The surface this antibody Fv covers spans parts of two helices, the neighbouring strands and their connecting loops, with charged side chains scattered around a small hydrophobic patch. It belongs to a Gfo/Idh/MocA-like oxidoreductase N-terminal domain-containing protein. All structures and binding effects here are computed estimates that would need confirming by experiment.

Target sequence: MTEQKVRWGVLATGGIAATFTADLVDLPDAEVVAVASRSAEPAKAFAERFGIPRAYGDWESLAYDDGIDVVYVATRTRRTVRRPG

Starting binder: VH: DVQLQESGPSLVKPSQTLSLTCSVTGDSDRGYILSWIRKFPGNRLEYMGYVTPRGSAIYNPSLKSRISITRDTSKNQYYLDLNSVTTEDTATYYCANKGLLYWGQGTLVTVSA VL: DIVLTQSPATLSVTPGNSVSLSCRASQSVRRDVHWYQQKSHESPRLLIKATSELASGIPSRFSGSGSGTDFTLSINSVETEDFGMYFCQQYRSWPYTFGGGTKLEIK

Predicted structure:
């Protein structure tokens, strides 16, 4: 049976987000499935860089993406938020 | 504006190692995660693996004992080695980014005695 | 591994008509499916991301739908440049896998 990976969303696209995403992609049990930023172009560029399938130009859309198990908040307060599930 | 190009031999004998290079241009930050995919005769596609930003590799378990994917950041090149090939490894080999948005042109490798 | 079964294997269509291509997964992949087009002598081209999002530069006559195990690529009013191979791919579970393809050809 194939084991399920933890599906991560990343909020913000700055240097901290890039460092954390690089770590996540290295993990066999994690998958980064979505990224969001305040505007579409940084999210799209970040998604292309890391092979992330979904990019959002607003933070709220990340919260409505039901394919995400856990969100990393890479803003000034940096946190991990578990999605209700 | 990323361009990917595969290079290497088009003919490899059984039991040898298939070695390919992917050259990447247009990526000034060297930030893309690069993958290898192959397409067999009969149109079956296989995601072989990718090399991470940390330089380690994630392999398809079907190939794990035979495959090596590595990179040389100074040359912006990525390498595929597939050991102990058989005629069943005859395929067109592509490099691509992990999200499969950018693909190389593909190179046909025939494994034949 | 998650097996993707595409049907039909070959689909013959007169330009101007609409078609639907099927992709069925052996277990749920939620909405984690991409679609690719490959024309003769070309590399694959990303068409649809995440079940239904058009990739950049893809004409609006292409659309995708589905969830769970059943996915559809639709082409409204097929044009002559649309003939070729179409593949679905799941990225829910490693290793990522592809369907066996549907060949779209002129009737």
């Amino acid at each position: 049976m194939t084991e399920q990976k933890v599906r991560w969303g990343v909020l913000a696209t700055g240097g901290i987000a890039a460092t954390f995403t690089a770590d996540l992609v290295d993990l066999p049990d994690a998958e980064v499935v979505a990224v969001a930023s305040r505007s579409a172009e940084p999210a799209k560029a970040f998604a292309e860089r890391f092979g992330i399938p979904r990019a959002y130009g607003d933070w709220e859309s990340l919260a409505y993406d039901d394919g995400i198990d856990v969100v990393y908040v890479a803003t000034r307060t940096r946190r991990t938020v578990r999605r209700p599930g | 504006d990323v361009q990917l190009q595969e290079s290497g031999p088009s003919l490899v004998k059984p039991s040898q190692t298939l070695s390919l290079t992917c050259s990447v241009t247009g990526d000034s930050d060297r930030g893309y995660i690069l993958s290898w995919i192959r397409k067999f005769p009969g149109n079956r596609l296989e995601y072989m693996g990718y090399v991470t930003p940390r330089g380690s590799a994630i392999y398809n378990p079907s190939l794990k004992s035979r495959i090596s994917i590595t990179r040389d950041t100074s040359k912006n090149q990525y390498y595929l080695d597939l050991n102990s090939v058989t005629t069943e490894d005859t395929a067109t080999y592509y490099c691509a980014n992990k999200g499969l948005l950018y693909w190389g042109q593909g190179t046909l490798v025939t494994v034949s005695a | 591994d998650i097996v993707l079964t595409q049907s039909p294997a070959t689909l013959s269509v007169t330009p101007g008509n609409s078609v639907s291509l099927s992709c069925r997964a052996s277990q749920s992949v939620r909405r984690d499916v991409h679609w690719y087009q490959q024309k003769s002598h070309e590399s694959p081209r990303l068409l649809i991301k995440a079940t239904s999002e058009l990739a950049s530069g893809i004409p609006s006559r292409f659309s995708g739908s589905g969830s769970g195990t059943d996915f559809t690529l639709s082409i409204n009013s097929v044009e002559t440049e649309d003939f070729g191979m179409y593949f679905c791919q799941q990225y829910r579970s490693w290793p990522y896998t592809f369907g066996g393809g549907t060949k779209l050809e002129i009737k």

H: and L: mark the binder's heavy and light chains, and residues without a prefix are the target's. Numbering runs sequentially along each chain rather than following an antibody scheme. Each design mutates the baseline, meaning the best binder so far, and is compared with it.

Does H:Y32W, in CDR-H1, do anything to binding?

Result: Yes, it is predicted to weaken it. H:Tyr32 rests against Glu48 and Arg49 on a target helix. With tryptophan, the complex has no reliable pose, so the larger ring may be hard to accommodate in this version of the loop.

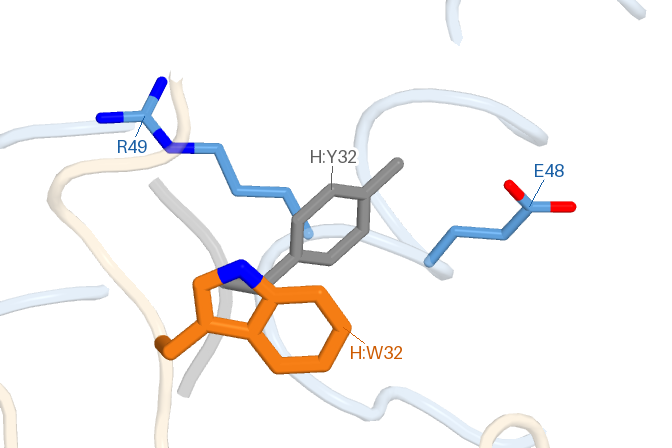
H:Y32W beside Glu48 and Arg49, with the old side chain gray, the new one orange and target residues blue. Only one of the repeated predictions is pictured each time, with dashes for its possible hydrogen bonds; the text counts only contacts that most of the models share.

Is H:G31F, one position earlier, better, worse or the same for binding?

Result: Better, by prediction. The glycine only grazes Arg49, and phenylalanine only grazes Glu48 and Arg49. However, H:Tyr32 gains a backbone-to-backbone hydrogen bond with Arg49 and packing on Phe50, while L:Arg30 settles against Asp66. The benefit may be indirect, with a less flexible residue seating the loop differently. This design becomes the baseline.

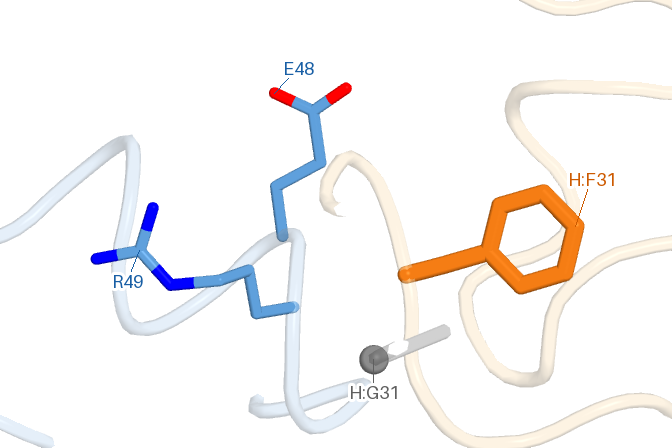
Overlay of H:G31F near Glu48 and Arg49.

Does combining H:R30D, H:F31G, H:L101I and L:R31S compromise binding?

Result: Yes, severely, in the prediction. No dependable pose emerges. The set removes the helpful phenylalanine, puts an acid near Glu48 and reshapes H:Leu101, which packs on that glutamate. L:Arg31 has no lasting contact to lose. The blame cannot be assigned to any one mutation.

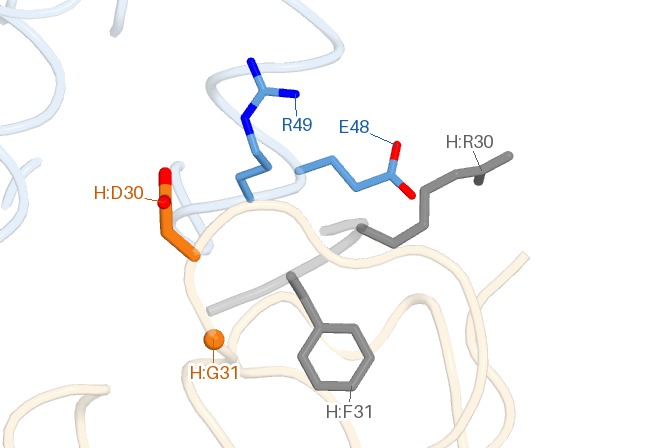
Overlay of H:R30D and H:F31G near Glu48 and Arg49.

Do H:F31L, H:Y50Q, H:S56G and H:I58V together affect binding?

Result: Yes, predicted binding is much weaker, and the binder's placement becomes uncertain. In CDR-H2, H:Ser56 gives up the hydroxyl that bonds to Asp26, whereas H:Tyr50 only brushes Lys5 and H:Ile58 makes no stable contact. Losing the ring at H:31 may also matter, but these effects are not separated.

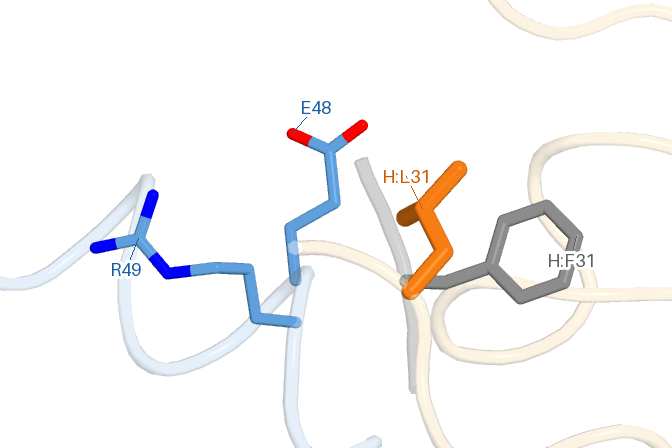
Overlay of H:F31L near Glu48 and Arg49.

Is a design with H:R54Y, H:G55H, H:L101Y and L:Y96R better, worse or the same?

Result: Far worse, as modelled, with no trustworthy pose. In the baseline, H:Arg54 forms a salt bridge with Asp23 and a hydrogen bond to the Thr19 backbone, and L:Tyr96 hydrogen-bonds to Glu31. Tyrosine cannot keep that salt bridge, and new rings at H:55 and H:101 could crowd Asp26 and Glu48.

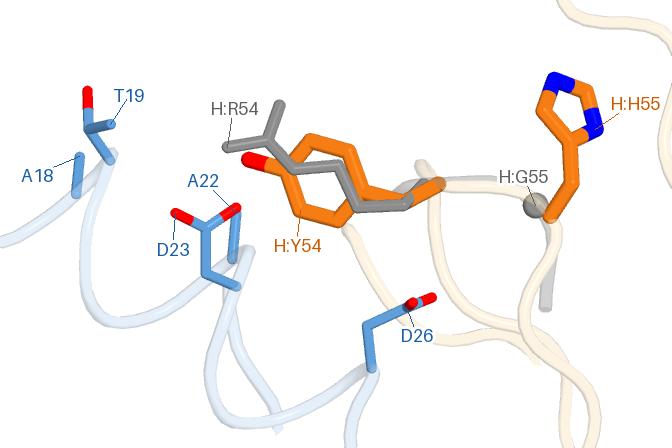
Overlay of H:R54Y and H:G55H near Thr19, Ala22, Asp23 and Asp26.

Do H:I33W, H:N97Y, L:D32W and L:Y91D jointly compromise binding?

Result: Yes, the computed loss is large, and no clear pose remains. H:Ile33 normally sits on hydrophobic Val25 and Phe50, L:Asp32 pairs with the target's Arg54, and L:Tyr91 lies against Pro53, while H:Asn97 just reaches Glu48. Adding bulk, removing a charge partner and placing an acid against proline are all plausible costs.

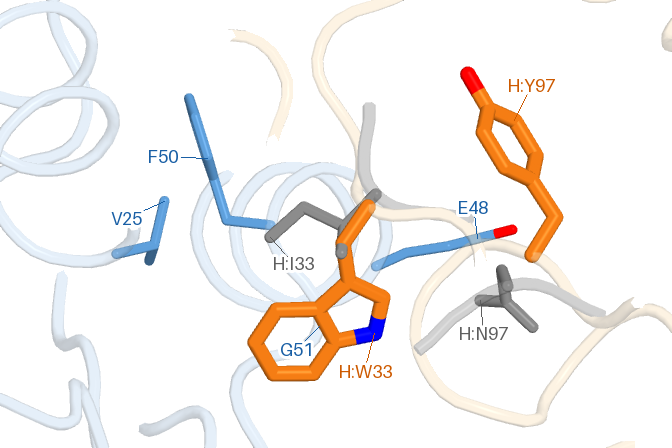
Overlay of H:I33W and H:N97Y near Val25, Glu48, Phe50 and Gly51.

Does H:K98R, in CDR-H3, change binding at all?

Result: Yes, it is expected to weaken it greatly. H:Lys98 lies against Gly51 and hydrogen-bonds to its backbone, whereas the arginine variant finds no convincing pose. Since the charge is preserved, the likely difficulty is fitting a broad guanidinium group where a compact amine sits.

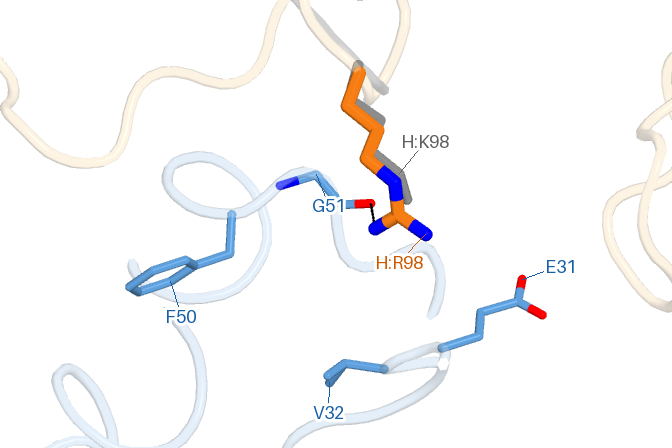
H:K98R near Glu31, Val32, Phe50 and Gly51.

With H:Phe31 in place, is H:Y32W better, worse or the same?

Result: Better, according to the model. Tryptophan keeps the tyrosine's backbone bond to Arg49 and its packing on Arg49 and Phe50, while H:Pro53 loses contact with Ala22. These contacts do not explain the gain, though a wider ring may cover the helix more fully. The same mutation scored against Gly31 of the heavy chain is unfavorable, so its value depends on its neighbour. It joins the baseline.

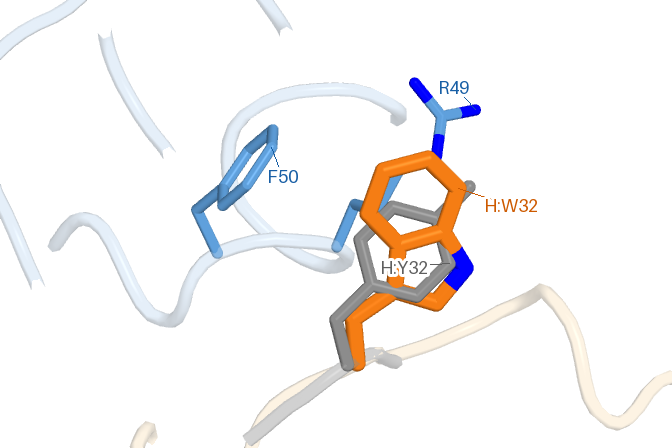
H:Y32W beside Arg49 and Phe50.

Does the set H:R30K, H:I33L, H:Y50G and H:N97D compromise binding?

Result: Yes, predicted binding drops sharply and the pose is unresolved. H:Arg30 bonds to Arg49 through its backbone, which lysine could in principle also do. Leucine changes the shape presented to Val25 and Phe50, glycine removes a large ring near Lys5, and aspartate brings negative charge toward Glu48. Any of these could contribute.

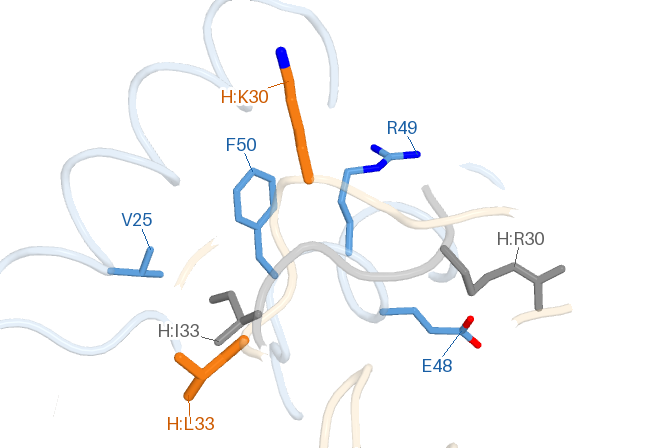
Overlay of H:I33L and H:R30K near Val25, Glu48, Arg49 and Phe50.

Does H:T52H, in CDR-H2, have any effect on binding?

Result: Yes, it weakens modelled binding greatly, leaving no credible pose. Threonine suits this spot because it can both pack on Val25 and hydrogen-bond to Asp26. Histidine can form hydrogen bonds too, but its ring is probably too large for the same geometry.

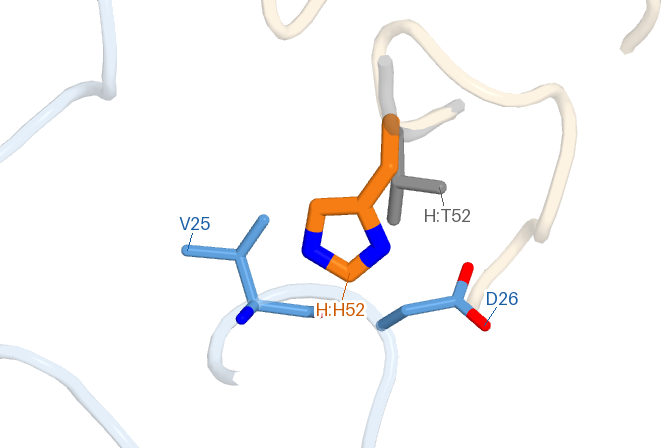
Overlay of H:T52H near Val25 and Asp26.

Is L:Y96W, in CDR-L3, better, worse or the same?

Result: About the same, by prediction. Tyrosine's hydrogen bond and packing with Glu31 give way to a glancing contact. H:Lys98 also loses its bond to Gly51, while L:Ala50 gains packing on the target's Arg54. The tyrosine hydroxyl appears dispensable, and the baseline is unchanged.

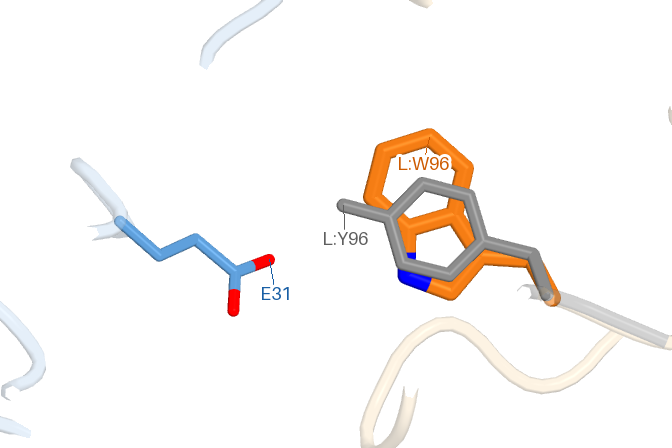
L:Y96W beside Glu31.

Does H:F31T compromise binding?

Result: Yes, heavily, in the model, and no well-defined pose is found. Phenylalanine's slight contact with Glu48 and Arg49 does not account for such a loss. Threonine may fail to support the loop shape that H:Trp32 needs, and simply having a side chain at H:31 is evidently not enough.

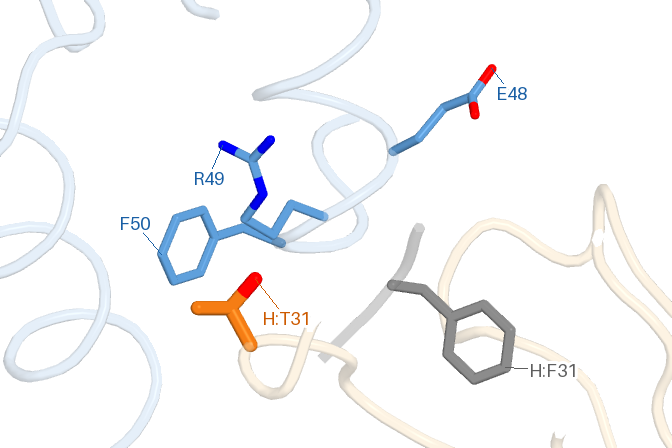
Overlay of H:F31T near Glu48, Arg49 and Phe50.

Does H:F31Q do anything to binding?

Result: Yes, it makes predicted binding much weaker. Glutamine skims Arg49, and H:Trp32 loses both its backbone bond to Arg49 and its packing on Arg49 and Phe50. New hydrogen bonds from H:Tyr50 to Lys5 and from L:Tyr91 to the target's Arg54 do not compensate. This supports the inference that H:Phe31 works by positioning its neighbour.

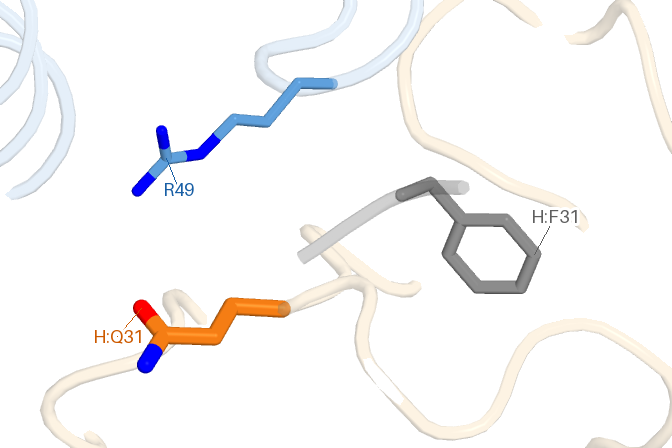
Overlay of H:F31Q near Arg49.

Is H:R54K better, worse or the same?

Result: Essentially the same, as computed. Lysine keeps the salt bridge with Asp23 and packing on Asp26, but drops arginine's contacts with Thr19 and Ala22. L:Ala50 gains packing on the target's Arg54. Positive charge seems to be what counts at H:54, and the baseline stays as it is.

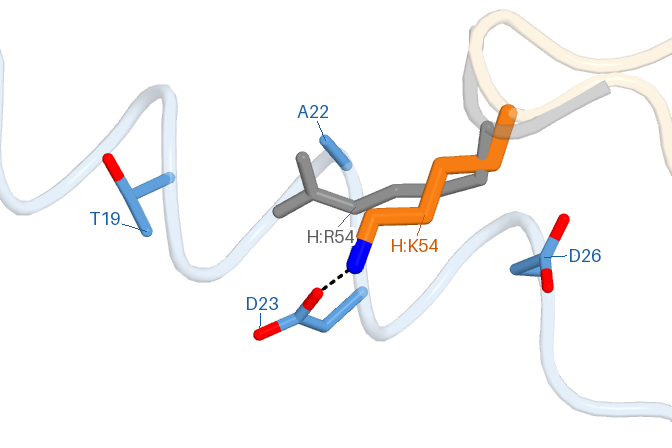
H:R54K near Thr19, Ala22, Asp23 and Asp26.

Do H:R30S, L:R92W, L:S93Y and L:Y96I together compromise binding?

Result: Yes, the predicted loss is large. Some changes look attractive: L:Trp92 removes a positive charge beside Arg7, keeps the backbone hydrogen bond there and reaches Gly67, while L:Tyr93 adds packing on Thr2 and Gln4. But H:Ser30 loses the bond to Arg49, L:Ile96 leaves Glu31, and H:Pro53 comes off Val25 and Phe50. Gains at the edge apparently cannot offset these losses.

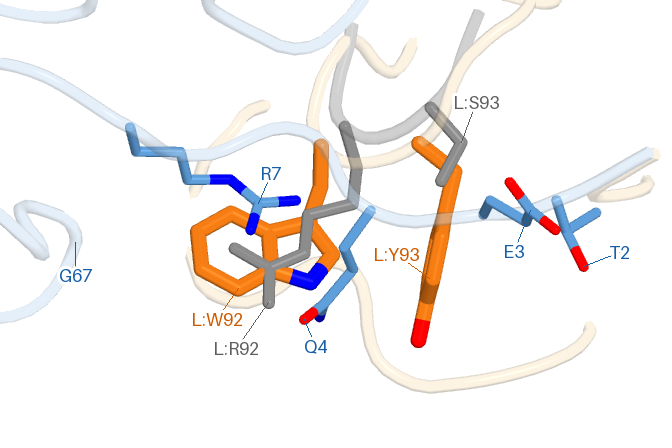
L:R92W and L:S93Y near Thr2, Gln4, Arg7 and Gly67.

Does combining H:R54K, H:S56G, L:Y91F and L:Y96W change binding?

Result: Yes, it is predicted to strengthen it. H:Lys54 keeps the Asp23 salt bridge, L:Phe91 still packs on Pro53, and L:Trp96 rests on Glu31 without tyrosine's hydrogen bond. H:Gly56 gives up serine's bond to Asp26. Elsewhere, L:Trp94 gains packing on Lys5 and H:Pro53 leaves Val25. The contacts offer no clear explanation. H:R54K and L:Y96W are each neutral alone, so the gain may come from the other two or from the combination. All four are kept.

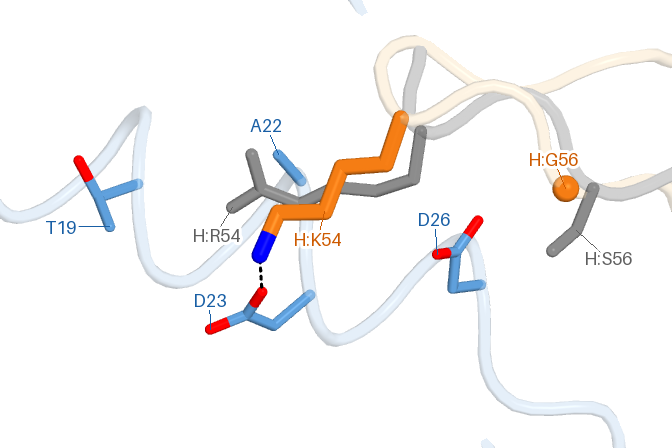
H:R54K and H:S56G near Thr19, Ala22, Asp23 and Asp26.

This design is the best overall, carrying H:G31F, H:Y32W, H:R54K, H:S56G, L:Y91F and L:Y96W. Its modelled interface is confident, and its predicted binding is far better than the starting binder's.

Final binder: VH: DVQLQESGPSLVKPSQTLSLTCSVTGDSDRFWILSWIRKFPGNRLEYMGYVTPKGGAIYNPSLKSRISITRDTSKNQYYLDLNSVTTEDTATYYCANKGLLYWGQGTLVTVSA VL: DIVLTQSPATLSVTPGNSVSLSCRASQSVRRDVHWYQQKSHESPRLLIKATSELASGIPSRFSGSGSGTDFTLSINSVETEDFGMYFCQQFRSWPWTFGGGTKLEIK

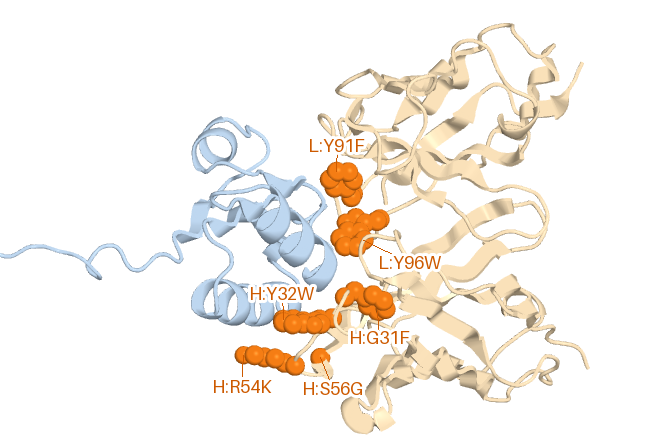
The final complex, with the target pale blue, the binder pale orange and side chains that differ from the start as orange spheres.

For this target, the predictions favor a binder seated closely on Arg49, Phe50 and Val25. That means phenylalanine at H:31 paired with tryptophan at H:32, with H:Ile33 and H:Pro53 on the hydrophobic patch. Around it, they favor a small hydroxyl-bearing threonine at H:52 for Val25 and Asp26, arginine or lysine at H:54 for Asp23, and lysine rather than arginine at H:98 for the Gly51 backbone.

The best model also sets H:Leu101 and H:Tyr102 against Glu48, pairs L:Asp32 with the target's Arg54 and L:Arg30 with Asp66, and places aromatic rings at L:91, L:94 and L:96 against Pro53, Lys5 and Glu31. Of these positions, only L:96 is tested alone, and it accepts tyrosine or tryptophan.

The predictions argue against threonine or glutamine at H:31, tryptophan at H:32 without its phenylalanine neighbour, histidine at H:52 and arginine at H:98. They also suggest avoiding new peripheral contacts that come at the expense of those on Arg49, Phe50 and Val25.